The target was a MerR family transcriptional regulator from an unclassified Pseudonocardia.

Target sequence, possibly a single domain: MTDRPPTRANLASTSAAARSLGVHQSTLSRWASTGVVHPEARTVGGHMRWDLQKLRDELEAAGAVLPTSQD

Starting nanobody, numbered sequentially along the chain: QVQLVESGGGLVQPGGSLRLSCAASGFTISLGAVGWYRQAPGKQRELVARFTSRRPPSYADSVKGRFTISGDNAKNTVYLQMNSLKPEDTAVYYCNARRLDLGSDYPPDEYWGQGTQVTVSS

Folding the sequences together gives this model.
């Protein structure tokens, strides 16, 4: 069932998520608004929070070739 | 320019097997995501399996353990091996290819084949 345990406390901000991918924050925000990727949660103030592994999985499903993470 | 040509569909009895092929041209299968979708009459198209670079394939829950997606980079072809077929698997099966450039704000490029009919009937 769970290939990766949920890590609720490790959600990243949009700026941190964009930095981990090497893209501008505005690019990640646009991908979210157009449905290419989906934040795991939103704060009360509406700020997006990201599960970085889920985000990488969604980008690869959209056809991105991502750098291999250090294992 | 990009073409995806499906083959291998047909009529088969429950419990049987089929192997679908998606031969790609103008698109390098290792540089994007290639997958199979299916659409039964009166239903929405649904993802069946996806093959991506550097990741294990993903599958719809309804086909796990019965279907296997694989790729042959030398032939630039993606396969769907379908075993233990059920009447519920009856649908038109479409090959889909996607490519997203990380340096771009634009949506992914997306391409579809024309589909191949799979019919599972007694």
């Amino acid at each position: 069932m769970t290939d990766r345990p949920p890590t609720r406390a490790n959600l990243a901000s949009t700026s941190a998520a964009a930095r981990s991918l090497g893209v501008h924050q505005s690019t990640l925000s646009r991908w979210a608004s157009t449905g290419v990727v989906h934040p795991e949660a939103r704060t009360v103030g509406g700020h997006m929070r990201w599960d970085l592994q889920k985000l990488r999985d969604e980008l690869e499903a959209a056809g991105a070739v991502l750098p291999t993470s250090q294992d | 320019q990009v073409q995806l040509v499906e083959s291998g569909g047909g009529l088969v009895q429950p419990g049987g097997s089929l192997r679908l092929s998606c031969a790609a041209s103008g698109f390098t299968i290792s540089l994007g995501a290639v997958g199979w979708y299916r659409q039964a009459p009166g239903k929405q198209r649904e993802l069946v399996a996806r093959f991506t670079s550097r990741r294990p394939p993903s599958y719809a829950d309804s086909v796990k353990g019965r279907f296997t997606i694989s790729g042959d980079n030398a032939k630039n072809t993606v396969y769907l091996q379908m075993n233990s077929l059920k009447p519920e698997d009856t649908a038109v099966y479409y090959c889909n290819a996607r490519r997203l450039d990380l340096g771009s704000d634009y949506p992914p490029d997306e391409y579809w084949g024309q589909g191949t009919q799979v019919t599972v009937s007694s």

All structures and outcomes described here were computed, not measured, and remain unverified predictions.

The first mutant carried R55T in the binder's CDR2, where R55 lay against target E60 and formed a salt bridge with it. The predicted effect was neutral, and the starting design remained the running best. T55 still touched E60 without the charge pairing, which suggested that this salt bridge contributed little.

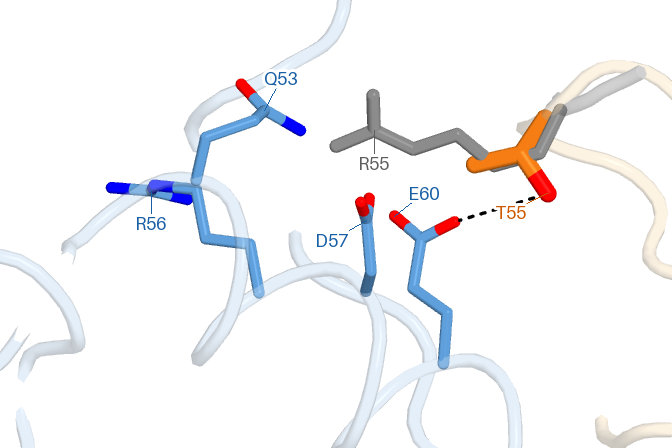
R55T near target Q53, R56, D57 and E60, with the old side chain in gray, the new one in orange and target residues in blue. In every panel, a dashed line is a polar contact in that particular model; some don't hold up in repeat predictions, and the text doesn't count them.

L31G/Y106D changed two peripheral binder residues: L31 in CDR1 grazed target G63 and V65, and Y106 in CDR3 grazed target W31. The pair was predicted to improve binding and became the running best. G31 and D106 made equally faint contacts, so the interface did not explain the gain, and neither mutation could be credited alone.

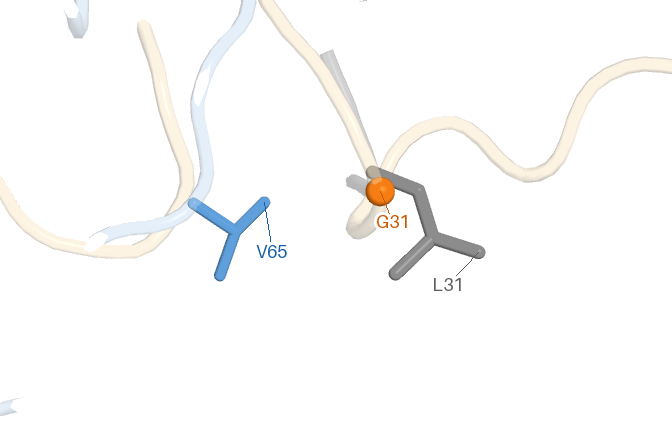
L31G beside target V65.

L102F enlarged a CDR3 leucine that rested on target W31, A64 and L66. This mutant came out behind in the prediction, and leucine was kept. F102 retained those contacts and also reached target V23, but a rigid ring may have fitted this hydrophobic patch less comfortably.

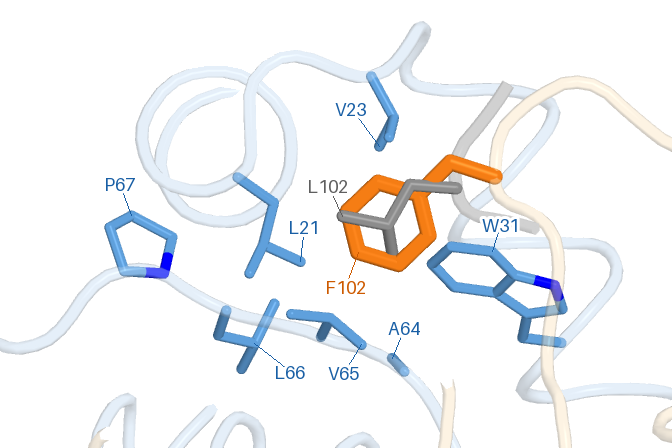
L102F among target L21, V23, W31, A64, V65, L66 and P67.

R55P replaced the CDR2 arginine, which in the running best formed salt bridges with target D57 and E60. The mutation was predicted to stabilize the complex and was carried forward. P55 had no lasting contact of its own, but binder R54 now lay against E60 in a salt bridge, and binder S53 met target V65. Proline restricts the backbone and probably helped by positioning these neighbors.

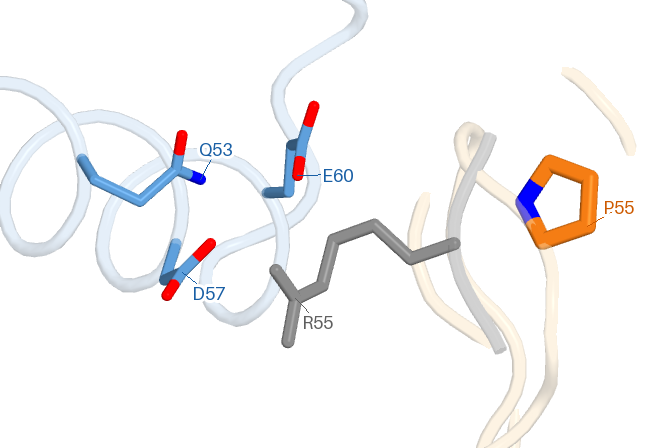
R55P with target Q53, D57 and E60.

In CDR3, D105P removed an aspartate that touched target R30 and paired with its charge. The predicted effect was positive, making this the running best. P105 sat against target T27 and R30, binder S104 and D106 gained backbone hydrogen bonds to target W31, and binder P108 gained contact with target A62. A loop better shaped around W31 apparently outweighed the lost salt bridge.

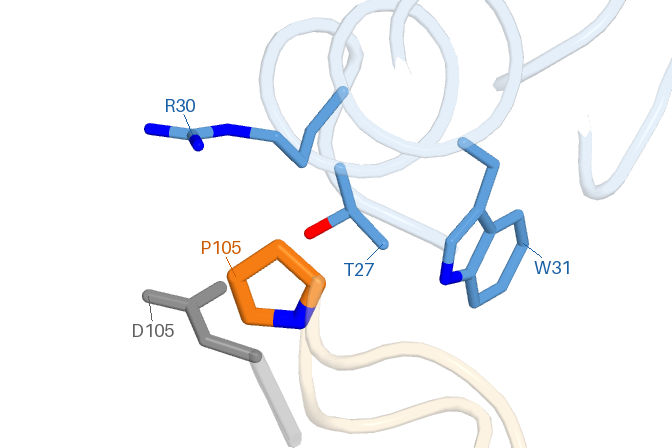
D105P with target T27, R30 and W31.

S104W altered the CDR3 serine whose backbone was hydrogen-bonded to target W31. It was predicted to impair binding severely and was discarded. W104 only brushed target T27 and W31, and the hydrogen bond was gone. The bulky ring was probably incompatible with the local loop conformation.

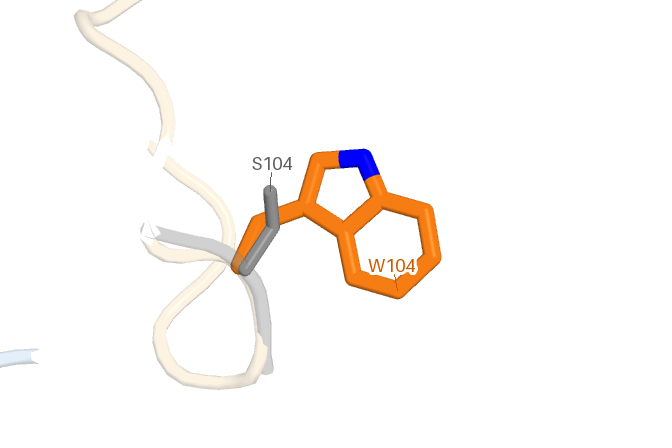
S104W, with no target residue near enough to be drawn.

L100V shortened a CDR3 residue that nestled against target W31, A62 and A64 and shared a backbone hydrogen bond with target G63. The mutation was predicted to destabilize the complex, so L100 stayed. V100 kept these interactions and also lay against G63. However, binder A33 lost target A61, binder L102 lost A64, and binder S104 lost its bond to W31. The shorter, β-branched side chain may have shifted how the binder was seated.

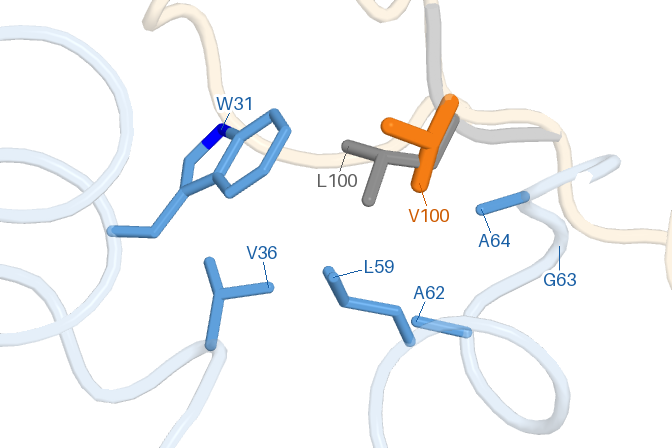
L100V among target W31, V36, L59, A62, G63 and A64.

D101E lengthened a CDR3 aspartate in only glancing contact with target W31. The mutant came out about level in the prediction and was not adopted. E101 was just as peripheral, consistent with tolerance of either acid, although binder L102 lost its contact with target A64.

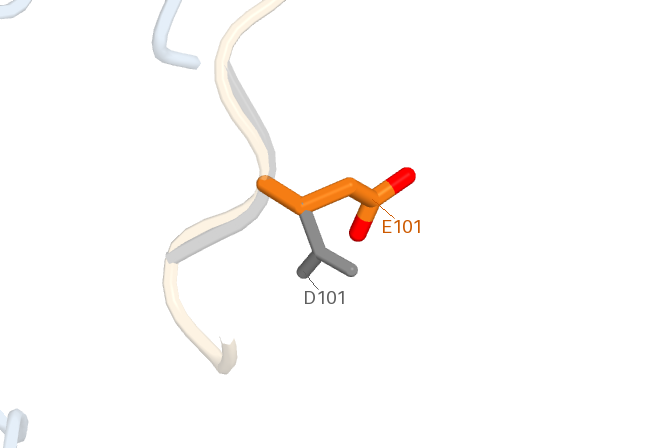
D101E, with no target residue within drawing range.

R54S/P105D combined mutations in CDR2 and CDR3. R54 had formed salt bridges with target D57 and E60, while P105 had rested on target T27 and R30. The predicted effect was strongly negative, and both were rejected. S54 scarcely reached E60. D105 hydrogen-bonded to T27 and regained the R30 salt bridge, yet the backbone bonds from binder S104 and D106 to target W31 disappeared, as did the contact of binder P108 with target A62. This reversed the earlier gains from proline, though R54S may have shared the blame.

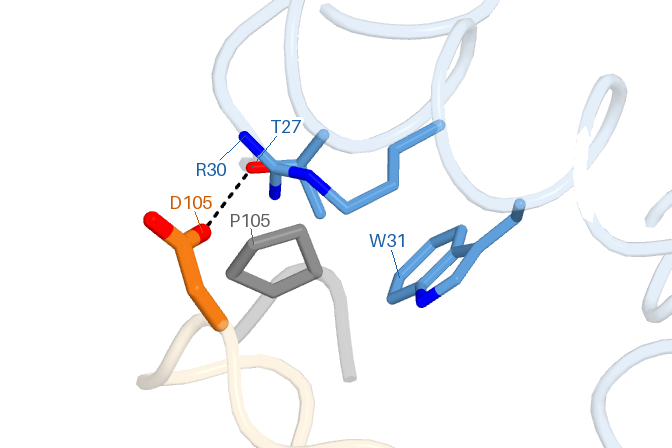
P105D with target T27, R30 and W31.

L102W put tryptophan in place of the leucine that now touched target V23, A64 and L66. It came out far behind in the prediction and was dropped. W102 added contacts with target L21, W31 and L59, including a hydrogen bond to the L21 backbone. Meanwhile, binder R50 lost target A61 and binder D106 lost its bond to W31. Accommodating the large ring seemingly disturbed the rest of the interface.

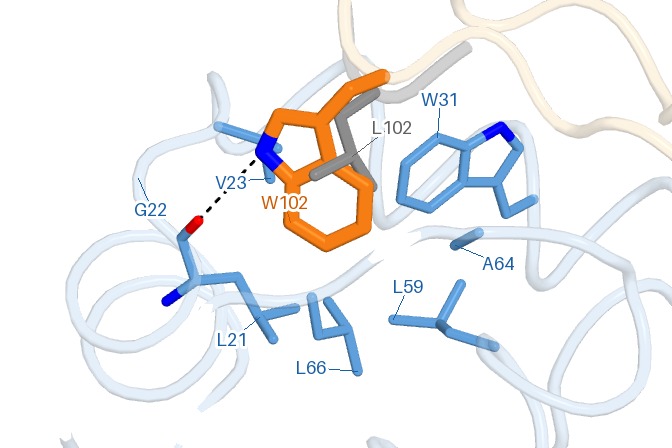
L102W among target L21, G22, V23, W31, L59, A64 and L66.

L102N exchanged the same leucine, on target V23, A64 and L66, for a polar residue of similar size. It was predicted to destabilize the complex greatly, and leucine was again retained. The mutant could not be placed reliably on the target. A plausible reason was that an amide is costly to bury against nonpolar side chains.

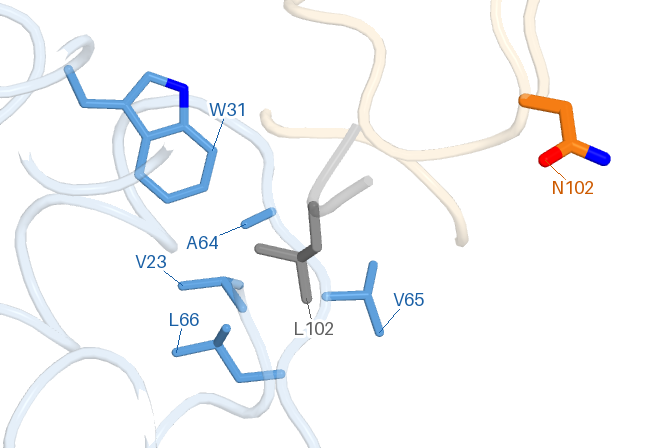
L102N overlaid on the running best's pose, with target V23, W31, A64, V65 and L66.

R99P/S104A changed two CDR3 residues: R99 lightly touched target A62 and G63, and S104 made its backbone bond to target W31. The pair was predicted to impair binding sharply and was set aside. No dependable binding geometry emerged. Proline might have distorted the loop next to binder L100, or the serine hydroxyl might have supported its shape, but the effects could not be separated.

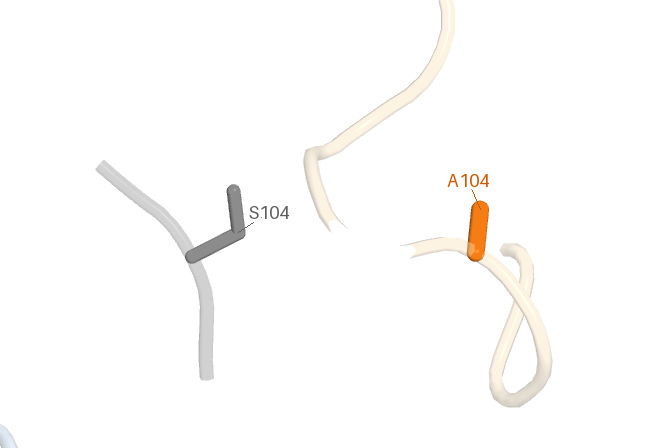
S104A overlaid on the running best's pose, with no target residue close enough to show.

S30N/R98A replaced binder S30 in CDR1, which skimmed target V65, and R98 in CDR3, which leaned on target A62. The predicted effect was negative, leaving the running best unchanged. N30 remained marginal, and A98 only grazed target A62 and G63. Lost packing at position 98 was a possible cause, although that mutation was not tested alone.

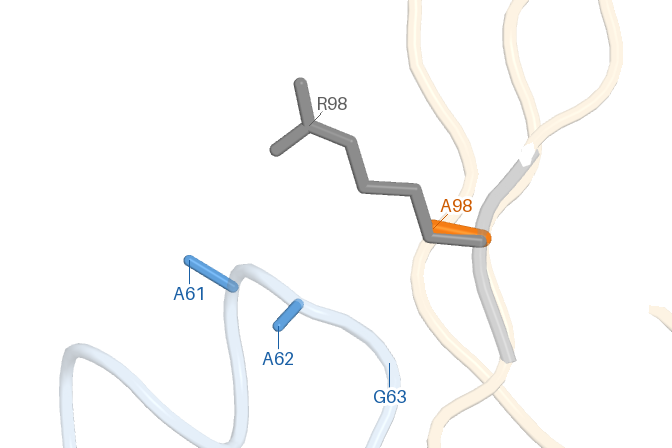
R98A beside target A61, A62 and G63.

R98K substituted lysine for the arginine lying on target A62. Predicted binding was essentially unchanged, and arginine was kept. K98 preserved the contact, suggesting that either long, flexible, positively charged side chain could serve.

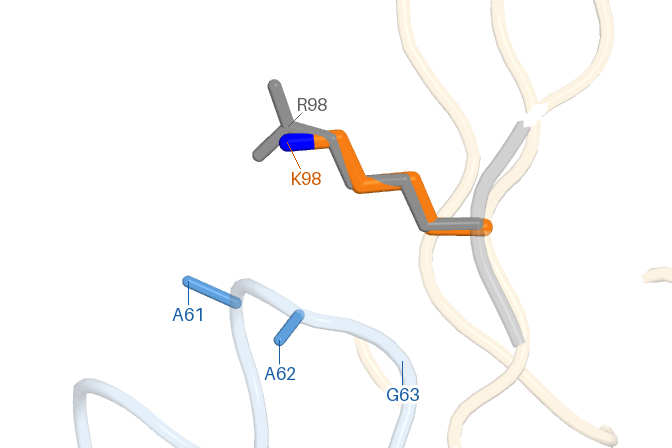
R98K beside target A61, A62 and G63.

The next mutant carried S53V/P105Q. Binder S53 in CDR2 had touched target V65, and P105 in CDR3 had rested on target T27 and R30. The pair was predicted to destabilize the complex markedly and was rejected. V53 still met V65, but Q105 kept only T27, and binder D106 lost its backbone bond to target W31. A loosened CDR3 was a plausible explanation, though S53V could also have contributed.

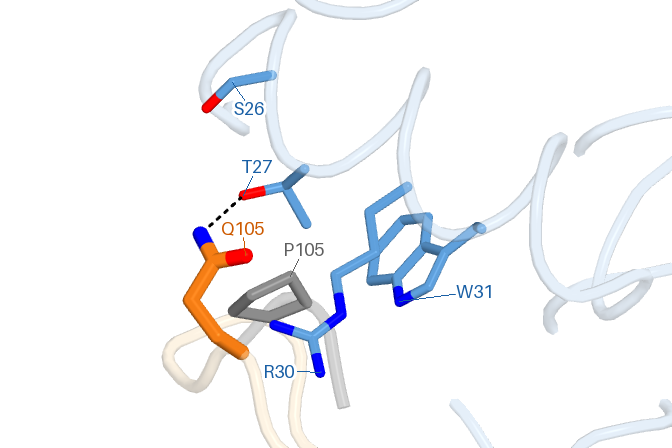
P105Q with target S26, T27, R30 and W31.

R98Y introduced an aromatic ring in place of the CDR3 arginine that leaned on target A62. This mutant fell far behind in the prediction and was not retained. Its placement on the target was too uncertain to assign contacts. Tyrosine may have been too broad and rigid for a space that accepted arginine and lysine.

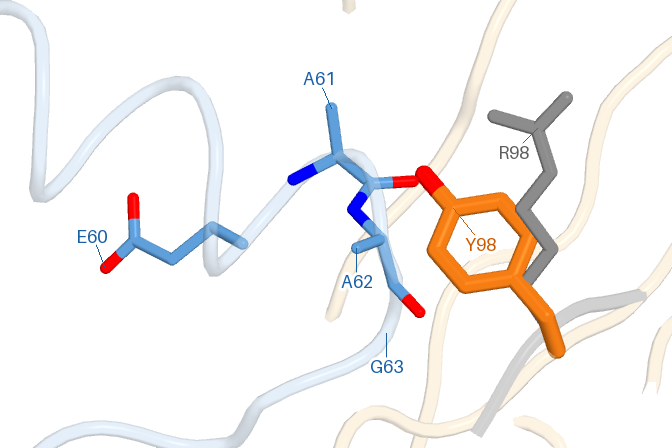
R98Y overlaid on the running best's pose, with target E60, A61, A62 and G63.

R54N removed the CDR2 charge that paired with target D57 and E60. The predicted effect was neutral, and R54 stayed. N54 lay against E60 and hydrogen-bonded to it, so a neutral polar contact apparently could stand in for the salt bridges.

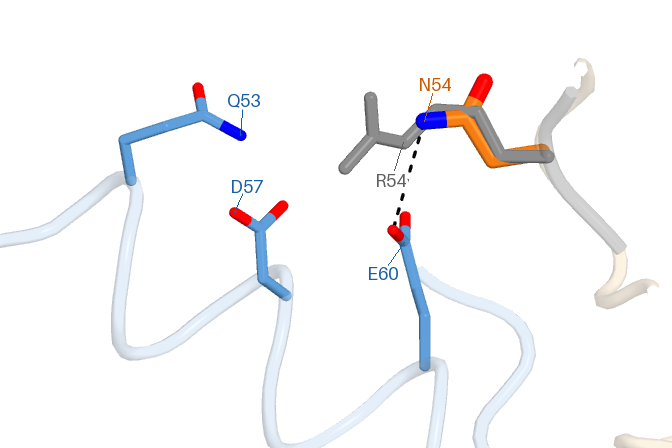
R54N with target Q53, D57 and E60.

The best design overall carried L31G/R55P/D105P/Y106D and came out far ahead of the start, with a confidently predicted interface.

Final sequence: QVQLVESGGGLVQPGGSLRLSCAASGFTISGGAVGWYRQAPGKQRELVARFTSRPPPSYADSVKGRFTISGDNAKNTVYLQMNSLKPEDTAVYYCNARRLDLGSPDPPDEYWGQGTQVTVSS

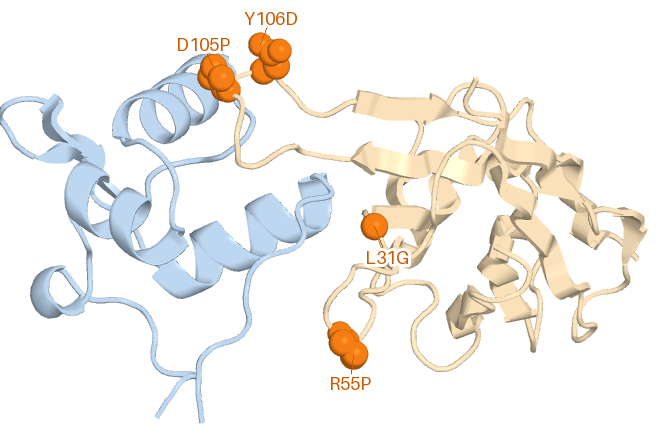
The final complex, with the target in pale blue, the binder in pale orange and side chains that differ from the start as orange spheres.

The predictions favored a binder whose CDR3 covered the target's hydrophobic surface with medium-sized aliphatic side chains. Binder L100 lay on target W31, A62 and A64 and bonded to the G63 backbone, while binder L102 covered target V23, A64 and L66. Proline at binder position 105, against target T27 and R30, went with backbone bonds from binder S104 and D106 to W31. Position 98 suited arginine or lysine against target A62. In CDR2, proline was favored at 55, with arginine or asparagine at 54 engaging target E60.

The predictions disfavored valine at binder position 100, aromatic rings or asparagine at 102, tryptophan at 104 and tyrosine at 98, as well as both double mutants that removed P105. Loop shape and side-chain fit appeared to matter more than extra contacts or salt bridges.